The target is a bacterial NAD(P)H-binding protein, or possibly one domain of it. Its site is an alanine-rich helix near the N-terminus, together with a glutamate from another helix and a nearby loop.

Target sequence: MTIAVTAVTGQLGGAIAEALIAMNTGETIIGLARSPAKAKELGIDVRPGDYDDAGQLRASLAGVDTLLLVSGMAAPEDRIGQHRNVINAAKAAGVKKIVYTSVQGAEQGTAFSPIIQSNRQTEADVRDSGLDWVIGRNGIYIEPDVEYIDSYRKARRDRQLRRRWTLRLYHPS

The binder is a 113-residue nanobody that starts as: EVQLVESGGGVVQPGGSLRLSCVASRITLKGSVVAWYRQTPGNQRDWLATIARAGIPFYADSVKGRFTVSRDNAKNTVYLQMNSLRPEDTALYYCRDFKHGYWGQGTLVTVSS

Computed backbone of the complex, before any changes:
Amino acid sequence: MTIAVTAVTGQLGGAIAEALIAMNTGETIIGLARSPAKAKELGIDVRPGDYDDAGQLRASLAGVDTLLLVSGMAAPEDRIGQHRNVINAAKAAGVKKIVYTSVQGAEQGTAFSPIIQSNRQTEADVRDSGLDWVIGRNGIYIEPDVEYIDSYRKARRDRQLRRRWTLRLYHPS
Amino acid sequence: EVQLVESGGGVVQPGGSLRLSCVASRITLKGSVVAWYRQTPGNQRDWLATIARAGIPFYADSVKGRFTVSRDNAKNTVYLQMNSLRPEDTALYYCRDFKHGYWGQGTLVTVSS
């Protein structure tokens, strides 16, 4: 079974790939990145994965069983379309399951609400994709919960996981 | 001459706490992926926790909420804080550095009444 992680040159995508490699589960881990050469220190197969290039995405997802879609950093209105390109490419490539790293937060009434709203649209798009799915929602201070990664490996009949996650970002001051 | 050395293991009662250390010599752990594992006789090593290069921690379900991995770059050390220890946590505990591929020798943790 092959698991692909998107955006592996990013902080979160890179960290997820590193954790999956350390878990040593016997699954093949590949990465997708806009500039694969920047991720060579991961020591895995990293394929082109520009969210704006649907043909490239489809080619890079060949042989992938499970895709972990890391939320992009584009503006909310552009981000939805970028994620749709990835979801559609995964469907076309024969991917069976998609895991989406979404964000916890209030859909209205905060400075983060526009970003939260775009992530909720991507959640809906994932649910409507016809693929098996898992959606994780992470907080601003997130302790990455490998449980959502580990849980989707174990779950055969995927359901929305109602979990609170906290990501702790260690930031150099 | 390059070594990873685990320490902090010992005998503790159920519900107790221990802090394990993984100290590197001749190499730096700053910017490295470091992971903790444990092993019981006759079994494969079980992954427990990883601290990514960016400092983001990840945990196995079996230890989430009880164990905390952290890094002190000034001491060239990665820690595993283990709380609420249970008899099933009895094992030999290892750290691994992924930048250089080294393992430590292991430190024994025994949880018994």
């Amino acid at each position: 079974m092959t698991i692909a992680v998107t955006a592996v040159t990013g902080q979160l995508g890179g960290a997820i790939a590193e954790a999956l490699i350390a878990m040593n589960t016997g699954e093949t881990i590949i990465g997708l990145a806009r500039s694969p050469a920047k991720a060579k220190e991961l020591g895995i197969d990293v394929r082109p994965g520009d969210y704006d290039d649907a043909g490239q995405l489809r080619a890079s997802l060949a042989g992938v069983d499970t895709l972990l879609l890391v939320s992009g950093m584009a503006a909310p209105e552009d981000r939805i379309g970028q994620h749709r390109n990835v979801i559609n490419a995964a469907k076309a490539a024969g991917v069976k399951k998609i895991v989406y790293t979404s964000v916890q937060g209030a859909e209205q009434g905060t400075a983060f609400s526009p970003i939260i709203q775009s992530n909720r649209q991507t959640e809906a798009d994932v649910r409507d994709s016809g693929l098996d799915w898992v959606i994780g929602r992470n907080g601003i201070y997130i302790e990455p919960d490998v449980e959502y990664i580990d849980s989707y490996r174990k779950a055969r009949r995927d359901r929305q996981l109602r979990r609170r996650w906290t990501l702790r970002l260690y930031h150099p001051s | 001459e390059v070594q990873l050395v685990e320490s902090g293991g010992g005998v503790v009662q159920p519900g107790g706490s221990l802090r394990l250390s993984c100290v590197a010599s001749r190499i730096t752990l700053k910017g490295s992926v470091v992971a903790w594992y444990r092993q019981t006789p006759g079994n494969q090593r079980d992954w427990l926790a990883t601290i990514a290069r960016a400092g983001i921690p990840f945990y196995a379900d079996s230890v989430k909420g009880r164990f905390t991995v952290s890094r002190d770059n000034a001491k060239n050390t990665v820690y595993l804080q283990m709380n609420s220890l249970r008899p099933e946590d009895t094992a030999l505990y290892y750290c691994r550095d992924f930048k250089h591929g080294y393992w430590g020798q292991g430190t024994l943790v025994t949880v018994s009444s």

The starting design leans on CDR2. Its A52, I56 and F58 gather around the target's A15, while its R53 pairs with the target's E18 and E41. The binder's Y37, W47, T50 and F98 meet the target's A22 farther along the helix. All structures and binding outcomes here are computed rather than measured. Each design modifies the best one so far, called the reference.

The first design is A52->S, at a CDR2 alanine that rests against the target's A15. Compared with the reference, its predicted binding is far worse. No reliable pose emerges, though a hydroxyl may be a poor partner for the target's nonpolar methyl group.

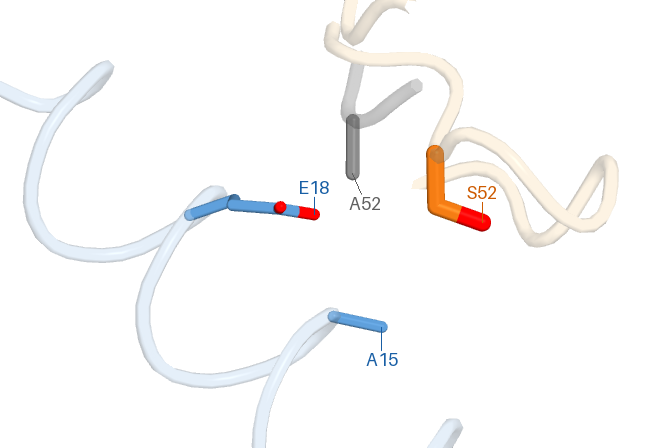
A52->S near the target's A15 and E18, with the old side chain gray, the new one orange and target residues blue. Dashes in these pictures mark polar contacts in a single prediction; the description keeps to bonds found in a majority of the models.

Next comes R53->Y/Y59->L in CDR2. R53 forms salt bridges with the target's E18 and E41, plus a backbone hydrogen bond to E18, while Y59 has no consistent partner. According to the prediction, the pair makes the binder far worse at holding the target. Its placement is uncertain. Losing the positive charge is a plausible cause, but Y59->L could contribute.

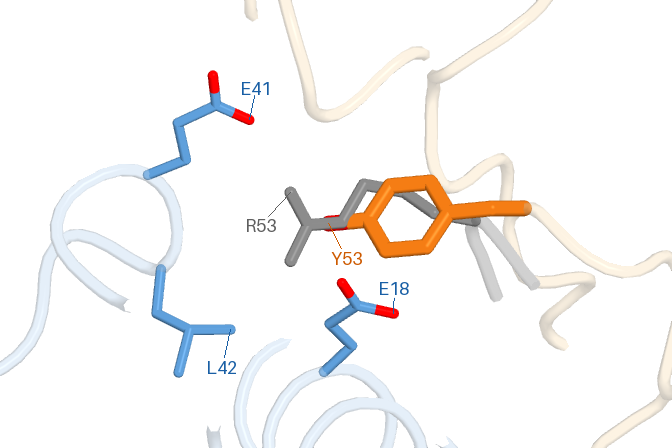
R53->Y laid onto the reference pose, beside the target's E18, E41 and L42.

G55->A/F98->L alters a CDR2 glycine with no lasting target contact and the CDR3 ring lying on the target's A22. For this binder, the modelled association is disfavored relative to the reference. There is no dependable structure to show which change is responsible.

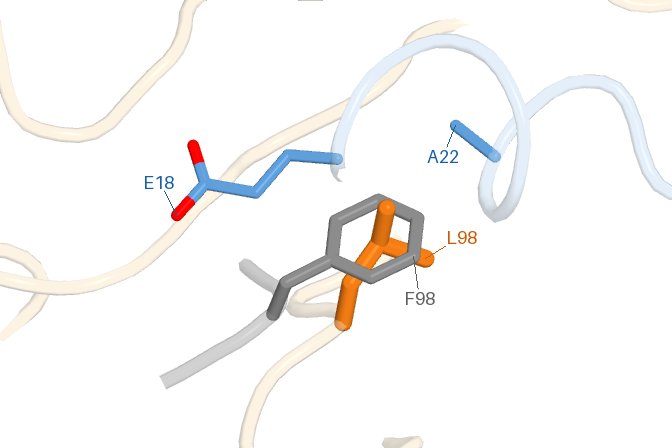
F98->L with the target's E18 and A22.

V33->A/F98->L combines the same leucine with a trim of the CDR1 valine touching the target's E18. Here predicted binding is enhanced, and this becomes the reference. A33 and L98 still meet the target's E18 and A22, but the binder shifts: its D61 now hydrogen-bonds to the target's S151, and its K64 touches the target's E147. Since both this design and the previous one carry leucine, the difference probably comes from shrinking position 33, keeping G55, or both.

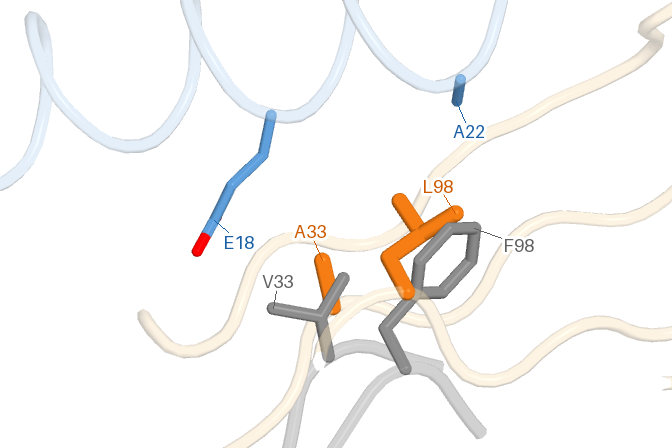
V33->A/F98->L with the target's E18 and A22.

R53->I replaces only the arginine that bridges the target's E18 and E41. The expected result is a far poorer binder than the reference. It finds no convincing pose, which suggests that a hydrocarbon cannot stand in for a positive charge beside two carboxylates.

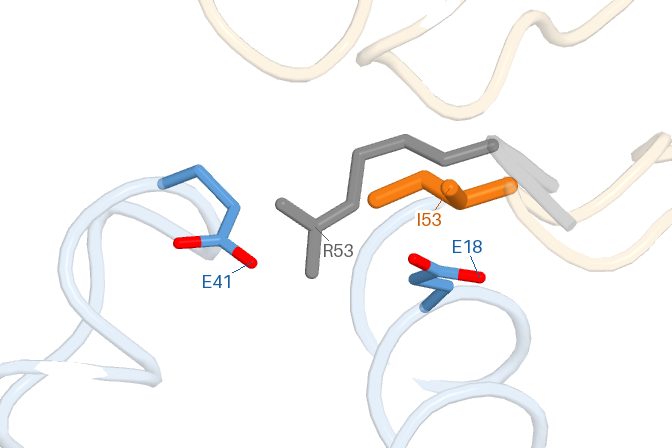
R53->I beside the target's E18 and E41.

In A33->R/F58->I, the outgoing alanine touches the target's E18, and the outgoing CDR2 ring covers the target's A15, I16, A19, V146 and I149. Set against the reference, computed binding is much weaker. The complex is too uncertain to inspect. Arginine may be too bulky despite its complementary charge, or isoleucine may cover the nonpolar patch less fully.

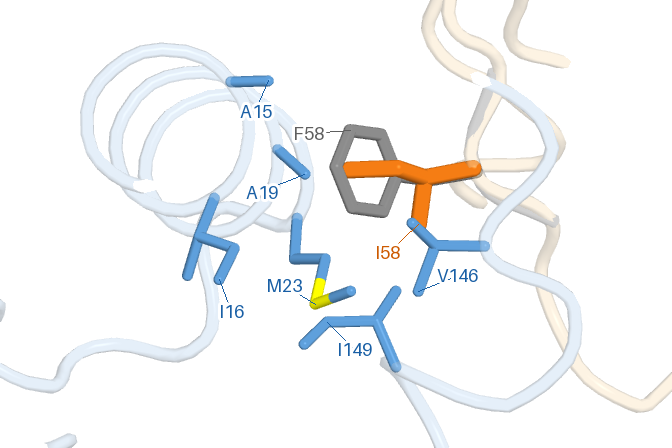
F58->I laid onto the reference pose, among the target's A15, I16, A19, M23, V146 and I149.

A52->H puts a ring in place of the methyl group facing the target's A15. The prediction is that this leaves the binder far less able to hold on. No clear pose results. With both serine and histidine faring badly, this spot seems to suit a side chain that is small and nonpolar.

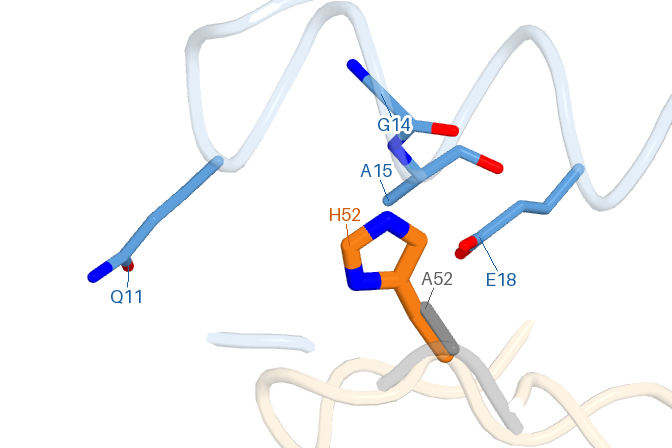
A52->H laid onto the reference pose, near the target's Q11, G14, A15 and E18.

P57->V replaces a CDR2 proline that lies against the target's P144 and D145 and shares a backbone hydrogen bond with its V146. Association is predicted to be favored over the reference, so valine is carried forward. It only grazes the target's E143 and P144, so the contacts don't explain the gain. Releasing proline's backbone constraint might help the surrounding residues settle.

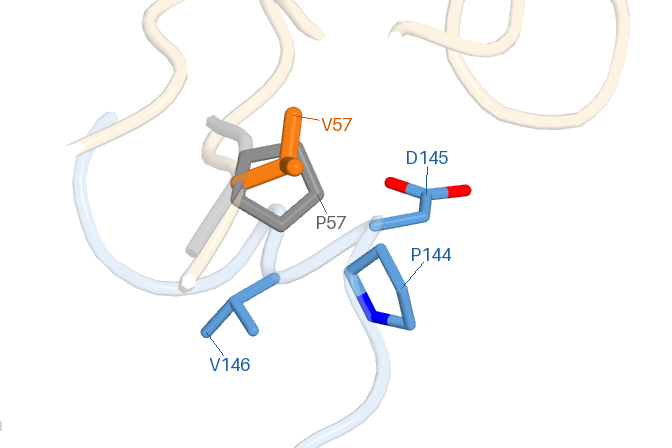
P57->V with the target's P144, D145 and V146.

A52->S/I56->Y changes two CDR2 residues on the target's A15, with I56 also reaching the target's L12 and I142. Modelled binding is diminished. S52 still touches A15, and Y56 spans the target's Q11, L12 and A15. However, the binder's R53 loses its backbone hydrogen bond to the target's E18, and its K99 loses a salt bridge to the target's E41. Serine is the natural suspect, given its earlier showing alone.

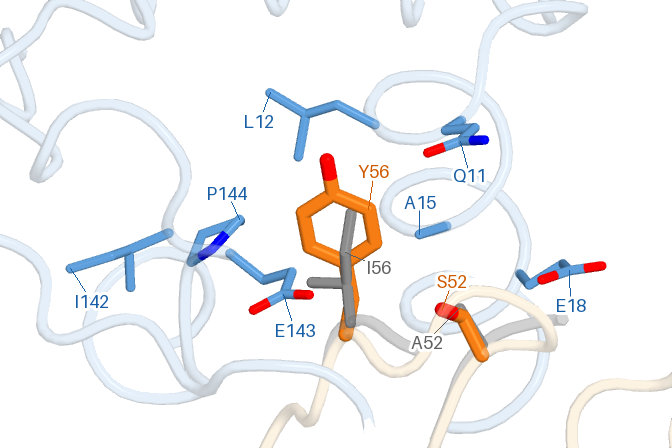
A52->S/I56->Y with the target's Q11, L12, A15, E18 and I142 through P144.

V34->M/V57->P alters a CDR1 valine with no regular target contact and restores proline where V57 brushes the target's E143 and P144. This is expected to be a poorer binder than the reference. Neither new residue holds a target contact, so the effect may be indirect. It agrees with the earlier preference for valine over proline, although methionine may also matter.

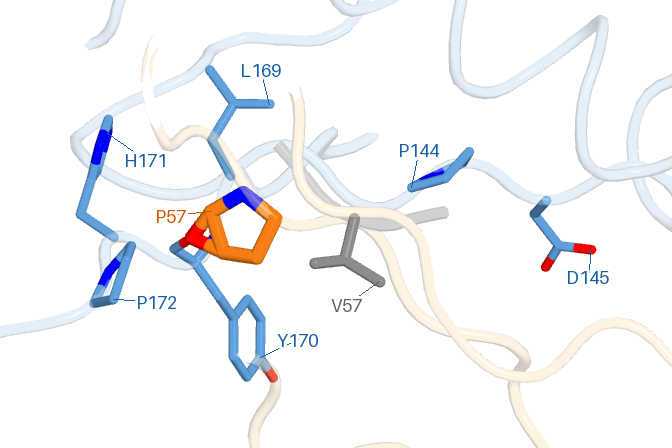
V57->P with the target's P144, D145 and L169 through P172.

A33->L enlarges the CDR1 alanine beside the target's E18. Judged against the reference, its predicted binding is far worse. The binder cannot be placed reliably. Crowding would fit the whole series here, with alanine appearing in an improved design and leucine and arginine in much poorer ones.

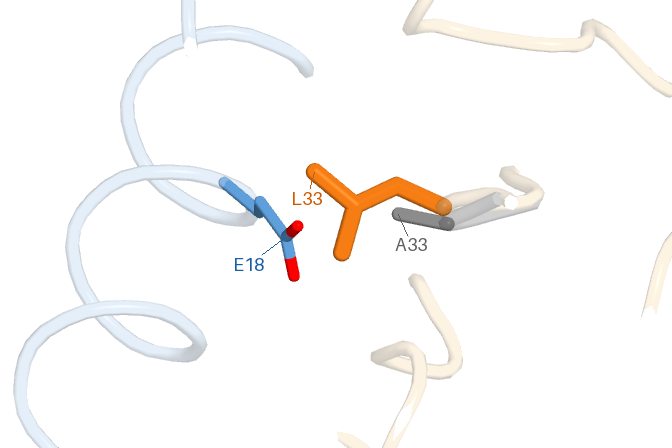
A33->L laid onto the reference pose, next to the target's E18.

A54->Y/G55->Y adds two rings to CDR2, where A54 touches the target's Q11 and G55 has no steady partner. By the prediction, the binder becomes much worse at holding the target. Y54 still meets Q11 and Y55 finds no lasting contact, while the pose moves and the binder's R53 loses its backbone hydrogen bond to the target's E18. Added bulk or the loss of glycine's flexibility may distort this turn.

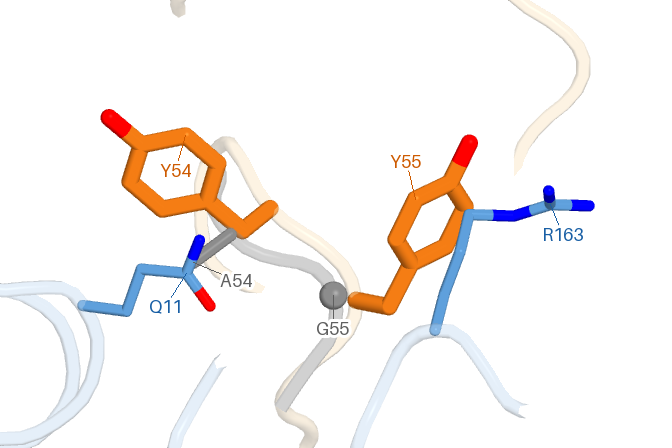
A54->Y/G55->Y with the target's Q11 and R163.

T50->G/I56->Y removes a CDR2 side chain now resting on the target's A19 and again replaces the isoleucine on the target's L12, A15 and I142. Computed association is favored over the reference, and both changes are kept.

G50 makes no consistent contact, while Y56 spans the target's Q11, L12, A15 and L169, linking helix to loop. The binder shifts so that its V57 and Y59 lie against the target's Y170 and its K99 against E41, while its F58 leaves the target's I16. Glycine may make room for this arrangement, but neither change is tested alone.

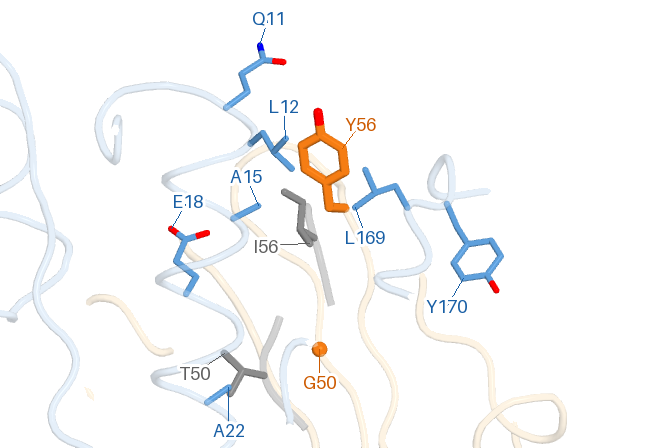
T50->G/I56->Y with the target's Q11, L12, A15, E18, A22, L169 and Y170.

F58->A removes the CDR2 ring that now sits on the target's A19 and L169. Predicted binding is sharply diminished. No trustworthy pose remains, probably because a methyl group cannot fill the space between those nonpolar residues.

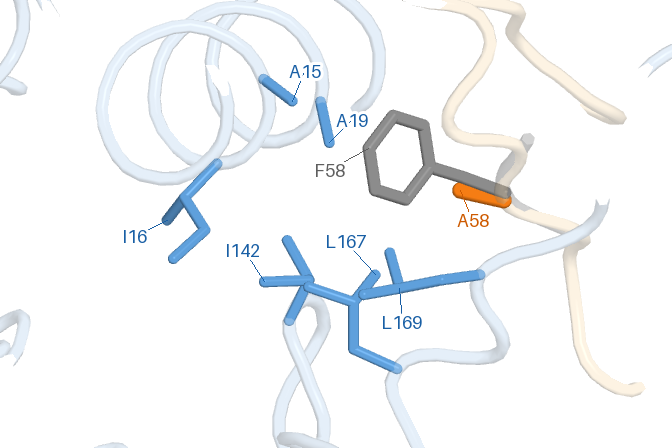
F58->A laid onto the reference pose, among the target's A15, I16, A19, I142, L167 and L169.

V57->L/L98->F enlarges two residues that touch the target's Y170 and A22, respectively. The prediction puts it about on par with the reference, which stays in place. L57 keeps the Y170 contact and adds a backbone hydrogen bond to it, the binder's K64 also hydrogen-bonds to Y170, and F98 covers the target's I21 and A22. Extra contacts need not improve predicted binding.

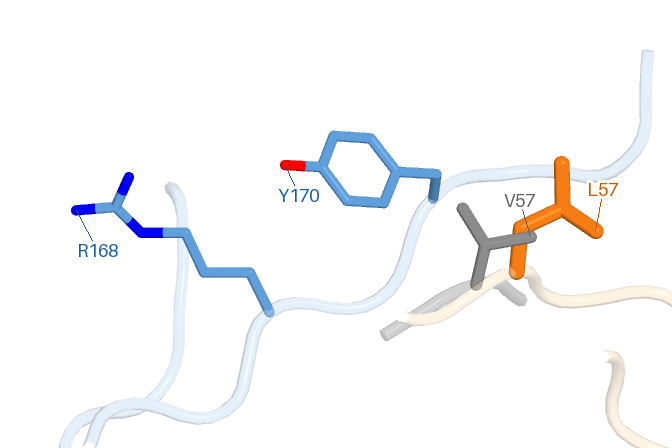
V57->L with the target's R168 and Y170.

Y56->N/V57->T puts polar residues in CDR2, where tyrosine covers the target's Q11, L12, A15 and L169 and valine meets its Y170. Compared with the reference, computed binding is far worse. The pose is unresolved, but losing nonpolar surface against both helix and loop is a reasonable explanation.

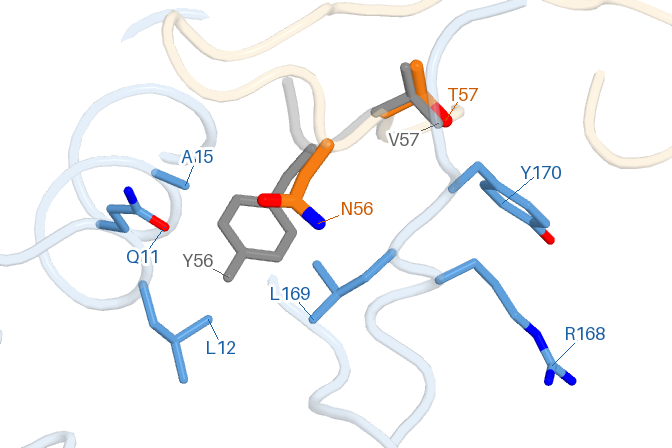
Y56->N/V57->T laid onto the reference pose, with the target's Q11, L12, A15 and R168 through Y170.

The best design overall carries V33->A/T50->G/I56->Y/P57->V/F98->L. It is predicted to bind far better than the start, and its interface is modelled with confidence.

Its sequence is: EVQLVESGGGVVQPGGSLRLSCVASRITLKGSAVAWYRQTPGNQRDWLAGIARAGYVFYADSVKGRFTVSRDNAKNTVYLQMNSLRPEDTALYYCRDLKHGYWGQGTLVTVSS

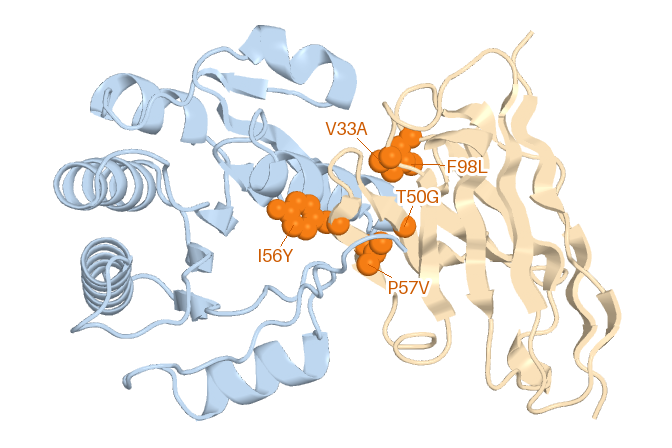
The final complex, with the target pale blue, the binder pale orange and side chains that differ from the start as orange spheres.

Against this target, the predictions favor a binder whose CDR2 combines charge with aromatic packing. Arginine at 53 pairs with the target's E18 and E41, with the binder's K99 also meeting E41. Rings at 56 and 58 bridge the helix to the target's L169, and valine or leucine at 57 lies on its Y170. The target's A22 is held by the binder's Y37 and W47, both untested, and by leucine or phenylalanine at 98.

Close to the helix, the predictions favor small binder residues: alanine at 33 and 52 and, on the evidence of paired changes only, glycine at 50 and 55 and alanine at 54. They disfavor bulk at 33, 52 or the 54–55 turn, a polar group at 52, proline at 57, small polar residues at 56 and 57 together, and losing either the charge at 53 or the ring at 58.